The target was immunity protein 50 of a polymorphic toxin system.

Target sequence: MAYTALVKRLDPQIEEEVIIEIEGIEFTGFAFICPYKIEVGKSYPVSIGFTILNELMIREIQGEKKEIERIGLGYEYYIRGLLHEDKIDAGLVFTDEDEYFFDYPELMDKYIEIKVDRISIEFLRTTTD

Starting binder: NEIIIILEALLEAVQAFKKRVKEEIMKNGGKMTKEERRMLEYLNYIKIELIKLLRAEKEAEEQ

Here is the predicted structure of the unmutated complex.
């Protein structure tokens, strides 16, 4: 799933840290690889995922909630939404590249909450840039 | 300050290791293996912790 992300802020020390806005939703993410130079105030094609560094905390929730909630002032988020295949639709679609959802077939097609240690951002290569 | 010097050396080492992993990924068209992704995730965690320690040490030195 590809989105157009506006780069709102870059950190001078933590080059991987990016504050982006997609469809009016602003959040802090981490970019592992960027195939080109990115600049504040410009928009780029991205895909979004997440990182789990600790024990996975995932559960079914009541109601059809789609939310991206920052935990305090850190990098952790609650992502709430519809789990389908390798994706969670939380208003924006996050892809589970590490196949965590494979271990939770009982949660498929249900509304869930997952606590992620970071939102991951992949800046996609364009044909002309 | 010896603590700052040590922390800066460790940060430089983490950055050098990350650069080598990223270079290998880019040789494969930017496709990360699961192992490479996990390694970068932990190296980024370590980098952030080192930056936090450096900021705290520099703040304490200014006091």
């Amino acid at each position: 799933m590809a989105y157009t992300a506006l780069v709102k802020r870059l950190d001078p020390q933590i080059e991987e840290e990016v504050i982006i806005e997609i469809e009016g939703i602003e959040f802090t993410g981490f970019a592992f690889i960027c195939p080109y130079k990115i600049e504040v105030g410009k928009s780029y094609p991205v895909s979004i995922g997440f990182t789990i560094l600790n024990e996975l905390m995932i559960r079914e929730i009541q109601g059809e909630k789609k939310e991206i909630e920052r935990i305090g002032l850190g990098y952790e988020y609650y992502i709430r939404g519809l789990l389908h295949e390798d994706k969670i639709d939380a208003g924006l679609v996050f892809t589970d590249e590490d196949e965590y959802f494979f271990d939770y077939p009982e949660l498929m097609d249900k509304y869930i909450e997952i606590k992620v240690d970071r939102i991951s951002i992949e800046f996609l290569r364009t044909t002309t840039d | 300050n010896e603590i700052i010097i040590i922390l800066e050396a460790l940060l430089e080492a983490v950055q050098a290791f990350k650069k080598r992993v990223k270079e290998e990924i880019m040789k494969n068209g930017g496709k990360m293996t699961k192992e490479e992704r996990r390694m970068l995730e932990y190296l980024n965690y370590i980098k952030i912790e080192l930056i936090k320690l450096l900021r705290a040490e520099k703040e304490a030195e200014e006091q």

None of these binders was made or assayed, so all structures and effects on binding are computed predictions.

## Round 1: Ile25Val

Ile25Val, in the binder's first helix, left predicted binding essentially unchanged. Valine, one carbon smaller, still rested against the target's Ile33, and the starting design remained the running best.

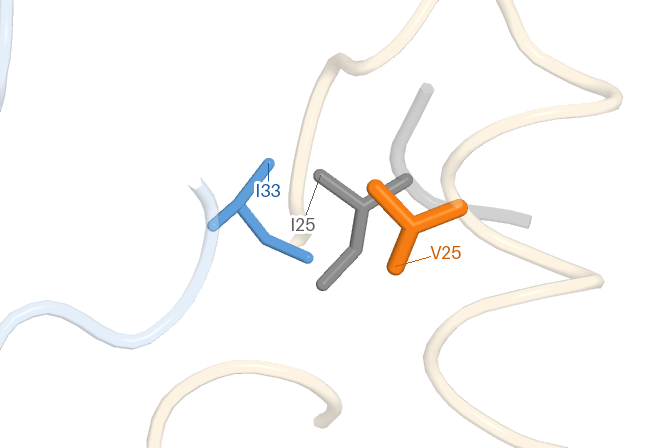
Ile25Val beside target Ile33, with the old side chain gray, the new one orange and target residues blue. Throughout, dashed lines are the polar contacts of just the one model drawn; the text follows the consensus of the predictions, so the two can differ.

## Round 2: Ile48Asn

Ile48Asn, in the second helix, was predicted to diminish binding. Isoleucine had lain against the target's Ile14, Phe30 and Tyr75. Asparagine's amide may have suited this nonpolar patch poorly, but the variant could not be placed reliably, and it was dropped.

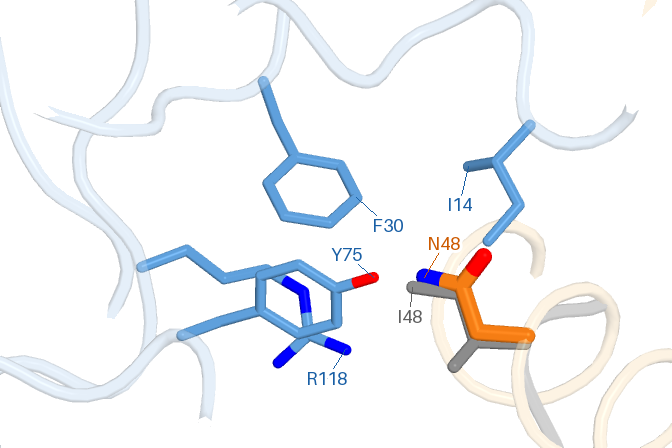
Ile48Asn, laid onto the earlier design's pose, with target Ile14, Phe30, Tyr75 and Arg118.

## Round 3: Arg37Tyr and Glu41Arg

Together, Arg37Tyr and Glu41Arg were predicted to diminish binding. In the second helix, Arg37 had formed a salt bridge with the target's Asp98 and hydrogen bonds to Ser120 and the Phe50 backbone. Binder Glu41 had touched target Phe32 and hydrogen-bonded to Thr51. The discarded variant's pose was uncertain, and neither edit could be singled out.

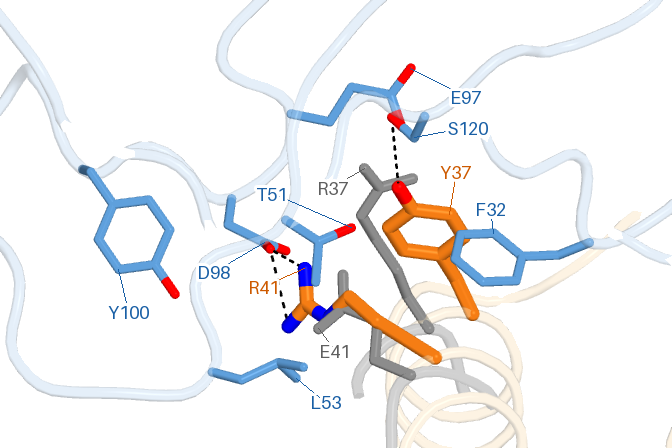
Arg37Tyr and Glu41Arg with target Phe32, Thr51, Asp98 and Ser120.

## Round 4: Ile48Ser

Ile48Ser made little difference to predicted binding and was not kept. Of isoleucine's target partners, serine retained only Ile14, but it added a hydrogen bond to Arg118, which binder Asn44 and Tyr45 now also reached. These gains may have offset the lost packing, so polarity alone could not explain asparagine's result.

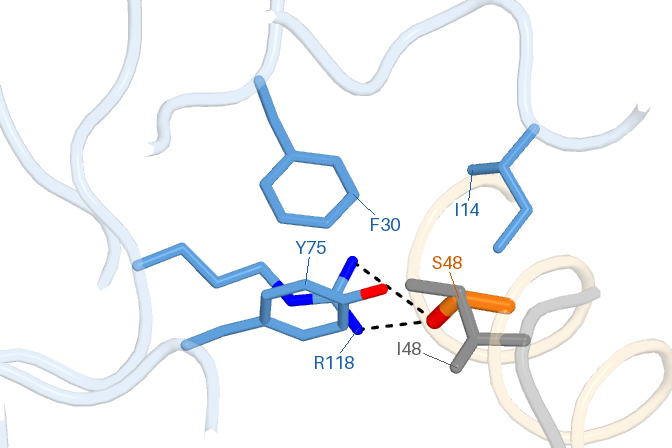
Ile48Ser with target Ile14, Phe30, Tyr75 and Arg118.

## Round 5: Ile51Leu

Ile51Leu, late in the second helix, was predicted to boost binding and became the running best. Isoleucine had touched the target's Gln13 and Ile14, whereas leucine met only Ile14, and several contacts elsewhere disappeared. The contacts did not explain the gain, though leucine generally favors helices more than isoleucine does.

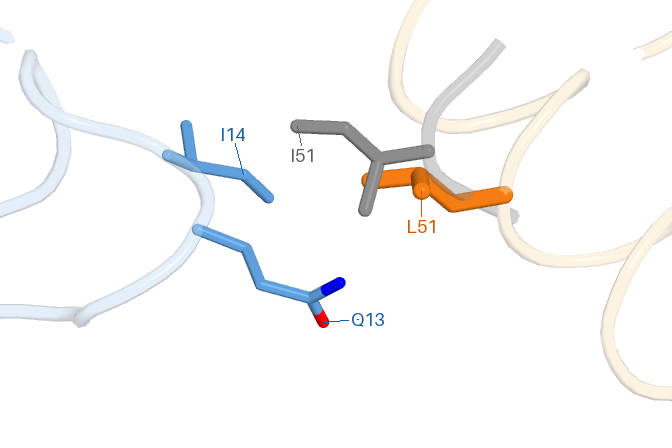
Ile51Leu with target Gln13 and Ile14.

## Round 6: Arg38Lys and Leu40Phe

The second-helix edits Arg38Lys and Leu40Phe were predicted to diminish binding and were rejected. Arginine had hydrogen-bonded to the target's Tyr100 and Ile52 backbone, while lysine, with fewer donor groups, found no stable partner. Phenylalanine preserved leucine's contact with target Phe32, but binder Tyr42 and Tyr45 lost hold of target Leu53. Either edit could have contributed.

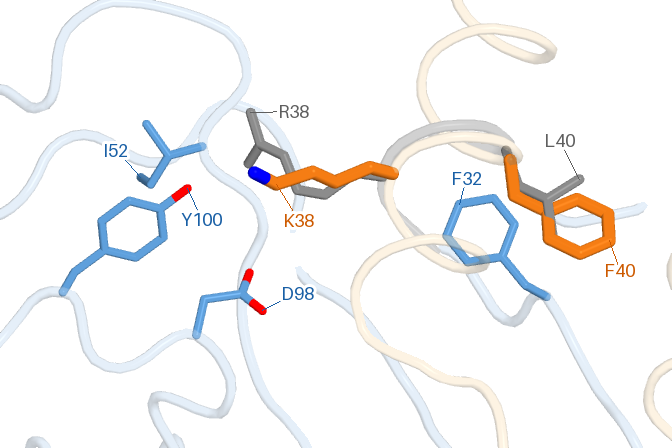
Arg38Lys and Leu40Phe with target Phe32, Ile52, Asp98 and Tyr100.

## Round 7: Lys22Arg and Arg37Glu

Combining Lys22Arg with Arg37Glu was predicted to diminish binding, and neither was kept. Lys22, in the first helix, had formed salt bridges with the target's Glu15 and Glu16, and Arg37 with Glu97 and Asp98. Reversing the charge beside two acids plausibly caused repulsion, but no dependable pose emerged and the edits were not separated.

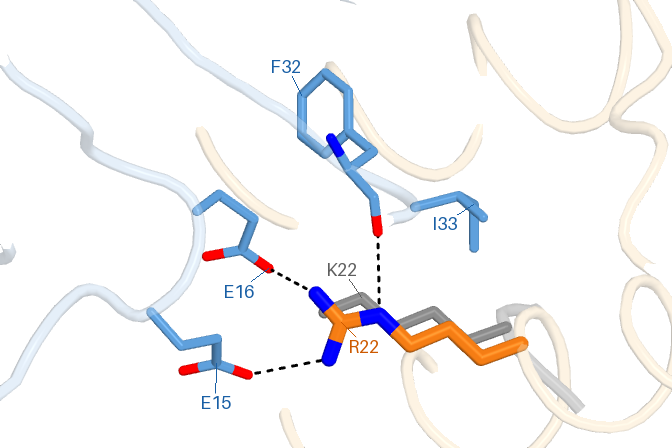
Lys22Arg with target Glu15, Glu16, Phe32 and Ile33.

## Round 8: Tyr45Glu

A boost in binding was predicted for Tyr45Glu, which was carried forward. Midway along the second helix, tyrosine had leaned on the target's Leu53. Glutamate instead formed a salt bridge with target Arg118, while binder Glu41 picked up a Leu53 contact. Pairing with this positive charge probably outweighed the loss of the ring.

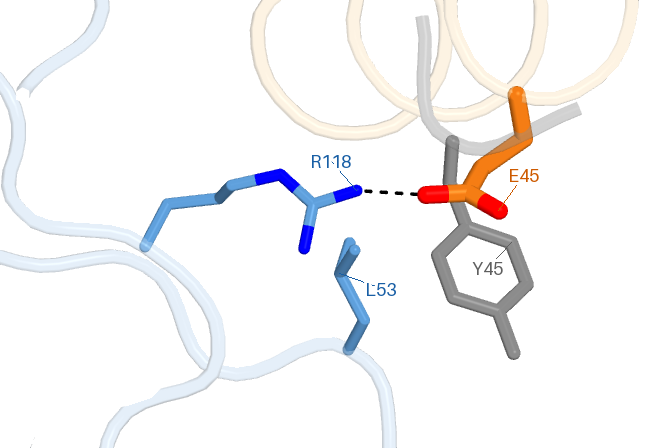
Tyr45Glu with target Leu53 and Arg118.

## Round 9: Lys47Arg

Lys47Arg, in the second helix, was predicted to diminish binding, so lysine stayed. Arginine kept the hydrogen bond to the target's Gln13 backbone but lost lysine's contact with Ile14 and salt bridge to Glu15. The bulkier group may have fitted this loop less well despite its identical charge.

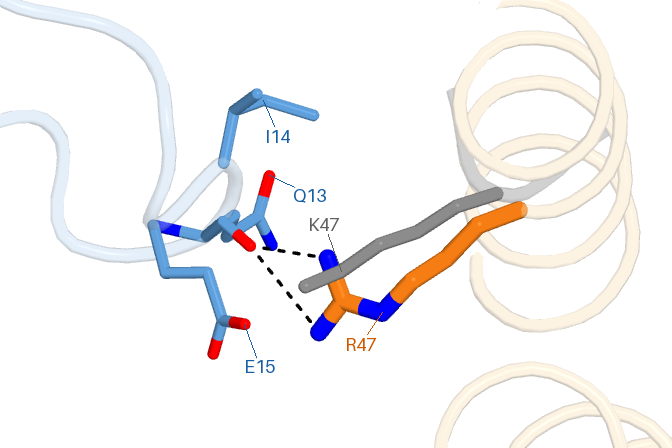
Lys47Arg with target Gln13, Ile14 and Glu15.

## Round 10: Arg37Gly

Arg37Gly was predicted to diminish binding sharply and was discarded. Arginine had touched the target's Thr51 and paired with Asp98, and glycine did neither. Binder Met32 also left target Ile33. This lone edit suggested that the arginine mattered, although glycine may also have destabilized the helix.

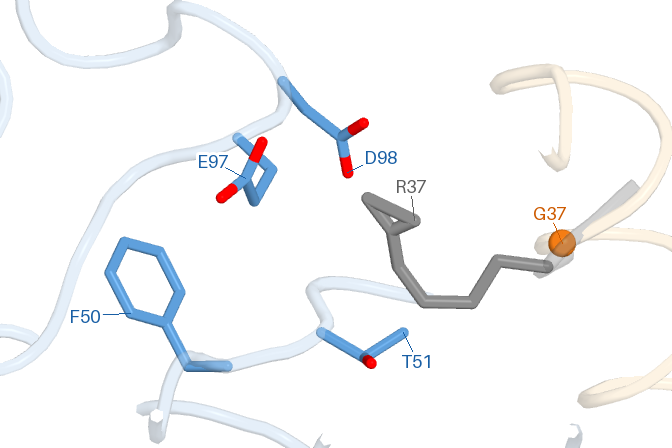
Arg37Gly with target Phe50, Thr51, Glu97 and Asp98.

## Round 11: Asn44Leu

Asn44Leu, in the middle of the second helix, was predicted to boost binding and joined the running best. Asparagine had hydrogen-bonded to the target's Glu16 and touched Phe32. Leucine gave up that bond but nestled against Phe30, Phe32 and Arg118, and the backbone of binder Glu41 gained a hydrogen bond to target Arg118. Covering two aromatic rings with a nonpolar side chain probably helped.

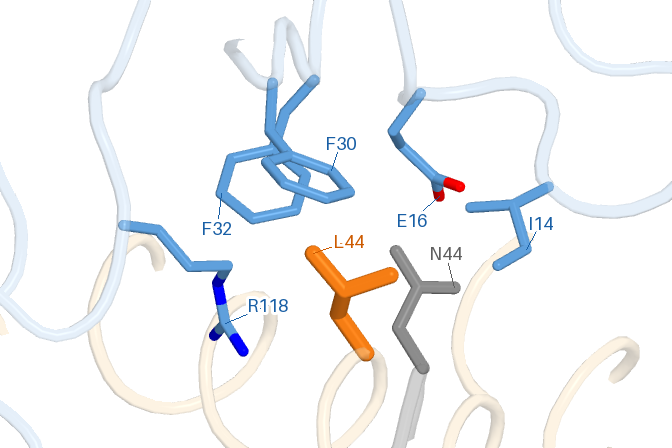
Asn44Leu with target Glu16, Phe30, Phe32 and Arg118.

## Round 12: Arg38Tyr and Leu44Gln

With Arg38Tyr and Leu44Gln, binding was predicted to diminish greatly, and both were dropped. Tyrosine exchanged arginine's bond to the target's Ile52 backbone for contact with Leu53 and hydrogen bonds to Asp98 and Tyr100. Glutamine retained leucine's partners and added a bond to target Glu16. These richer contacts did not explain the decline. Burying an amide against aromatic rings may have been costly, but neither edit was tried alone.

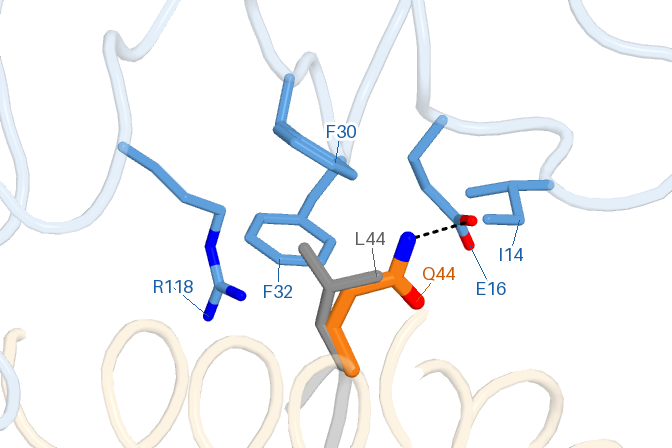
Leu44Gln with target Glu16, Phe30, Phe32 and Arg118.

## Round 13: Gln15Arg and Lys47Glu

Gln15Arg and Lys47Glu were jointly predicted to boost binding, and both entered the running best. In the first helix, glutamine had only grazed the target's Glu15, whereas arginine hydrogen-bonded to the Gln13 backbone, as binder Lys47 had done. Glu47 lost that bond and the contact with target Ile14, and sat near the like-charged Glu16. Arginine may have compensated, but the contacts did not clearly account for the gain or apportion it.

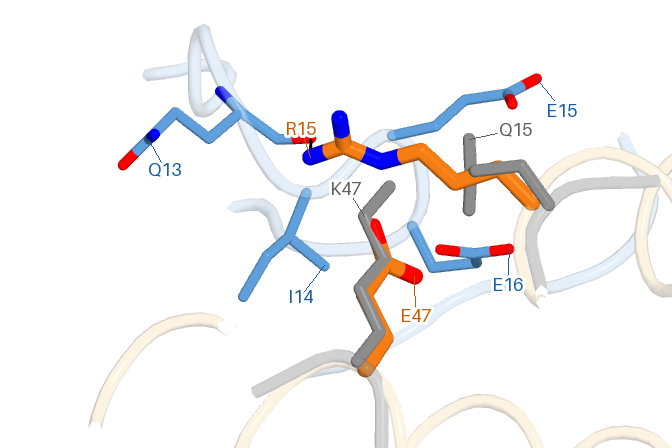
Gln15Arg and Lys47Glu with target Gln13, Ile14, Glu15 and Glu16.

## Round 14: Lys18His and Ile48Met

Lys18His with Ile48Met was predicted to diminish binding markedly, leaving the running best in place. In the first helix, lysine had formed a salt bridge with the target's Glu16, which the shorter, mostly neutral histidine merely brushed. Methionine kept isoleucine's contacts with target Phe30 and Tyr75 and added Ile14. The lost charge pair was a plausible cause, though not an isolated one.

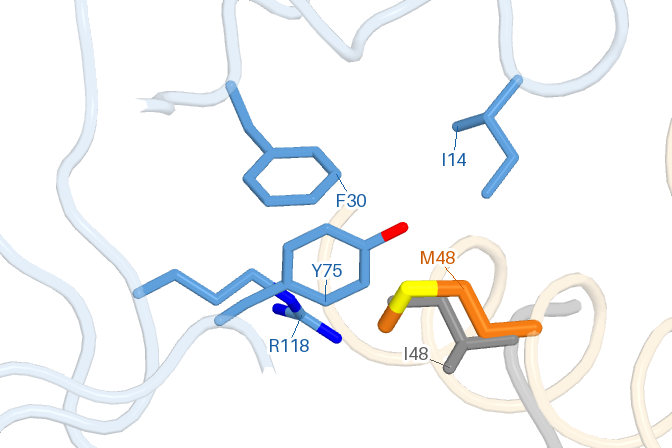
Ile48Met with target Ile14, Phe30, Tyr75 and Arg118.

## Round 15: Leu54Ile

Predicted binding held steady with Leu54Ile, which was not adopted. Neither side chain, near the end of the second helix, made lasting contact with the target, consistent with the lack of effect.

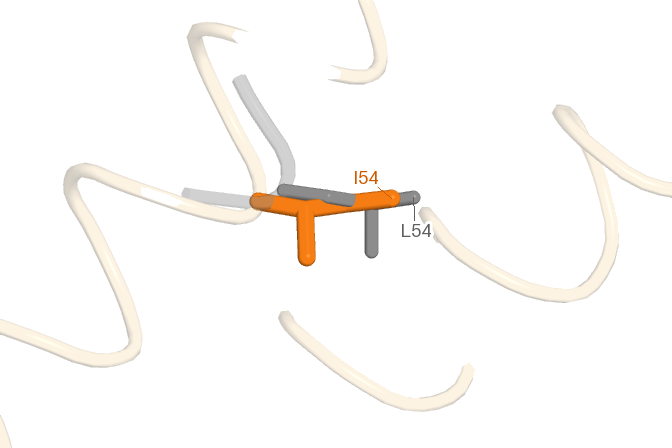
Leu54Ile, with no target residue close enough to be drawn.

## Round 16: Lys22Leu

Lys22Leu was predicted to diminish binding and was rejected. Lysine had bridged to the target's Glu15 and Glu16 while lying along Phe32 and Ile33. Leucine kept only the Phe32 contact, which binder Met32 lost. The site appeared to need a charged tip as well as a hydrocarbon stem.

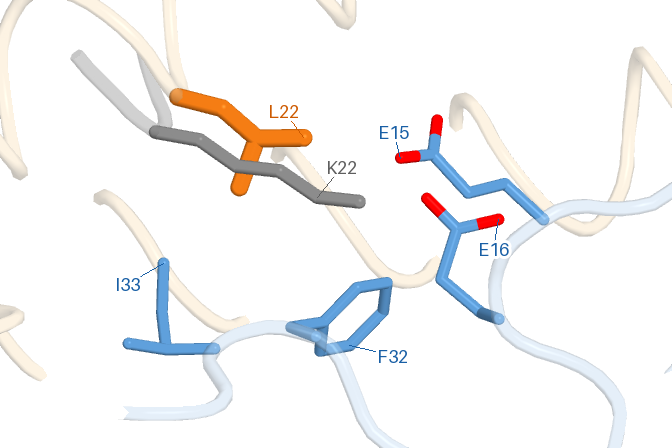
Lys22Leu with target Glu15, Glu16, Phe32 and Ile33.

## What the predictions favored

The overall best design came from round 13 and carried Gln15Arg, Asn44Leu, Tyr45Glu, Lys47Glu and Ile51Leu. It was predicted to bind far better than the starting design, with a confidently modelled interface.

Final binder: NEIIIILEALLEAVRAFKKRVKEEIMKNGGKMTKEERRMLEYLLEIEIELLKLLRAEKEAEEQ

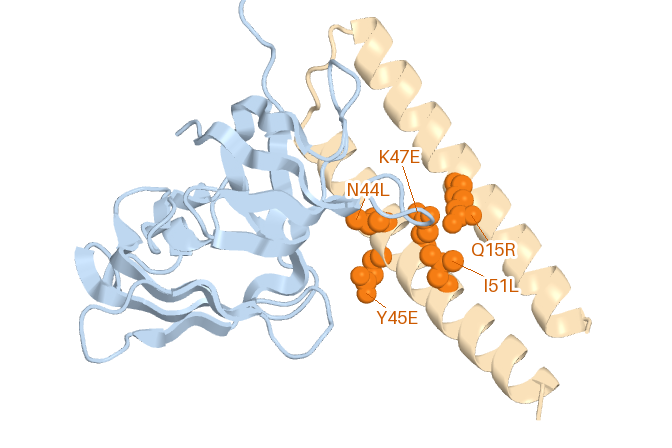
The final complex, with the target pale blue, the binder pale orange and side chains that differ from the start as orange spheres.

The predictions favored a nonpolar center flanked by matched charges. Leucine suited binder position 44, against the target's Phe30 and Phe32, and position 51, beside Ile14. Binder Ile48 covered target Phe30 and Tyr75, where serine was tolerated but asparagine was not. Binder Ile25, Met26, Met32 and Leu40 extended the packing over target Phe32 and Ile33.

Around this center, the favored binder placed Lys18 and Lys22 against the target's Glu15–Glu16 loop, Arg37 against Glu97 and Asp98, and Glu41 and Glu45 against Arg118. Binder Arg15 and Arg38 donated hydrogen bonds to the target's backbone. Support for positions 15, 18, 38 and 41 was less direct, since they were edited only in pairs.

The predictions argued against stripping the positive charge from binder positions 22 and 37, against arginine at 47 and, more tentatively, against an amide at 44. Additional contacts alone did not ensure better predicted binding.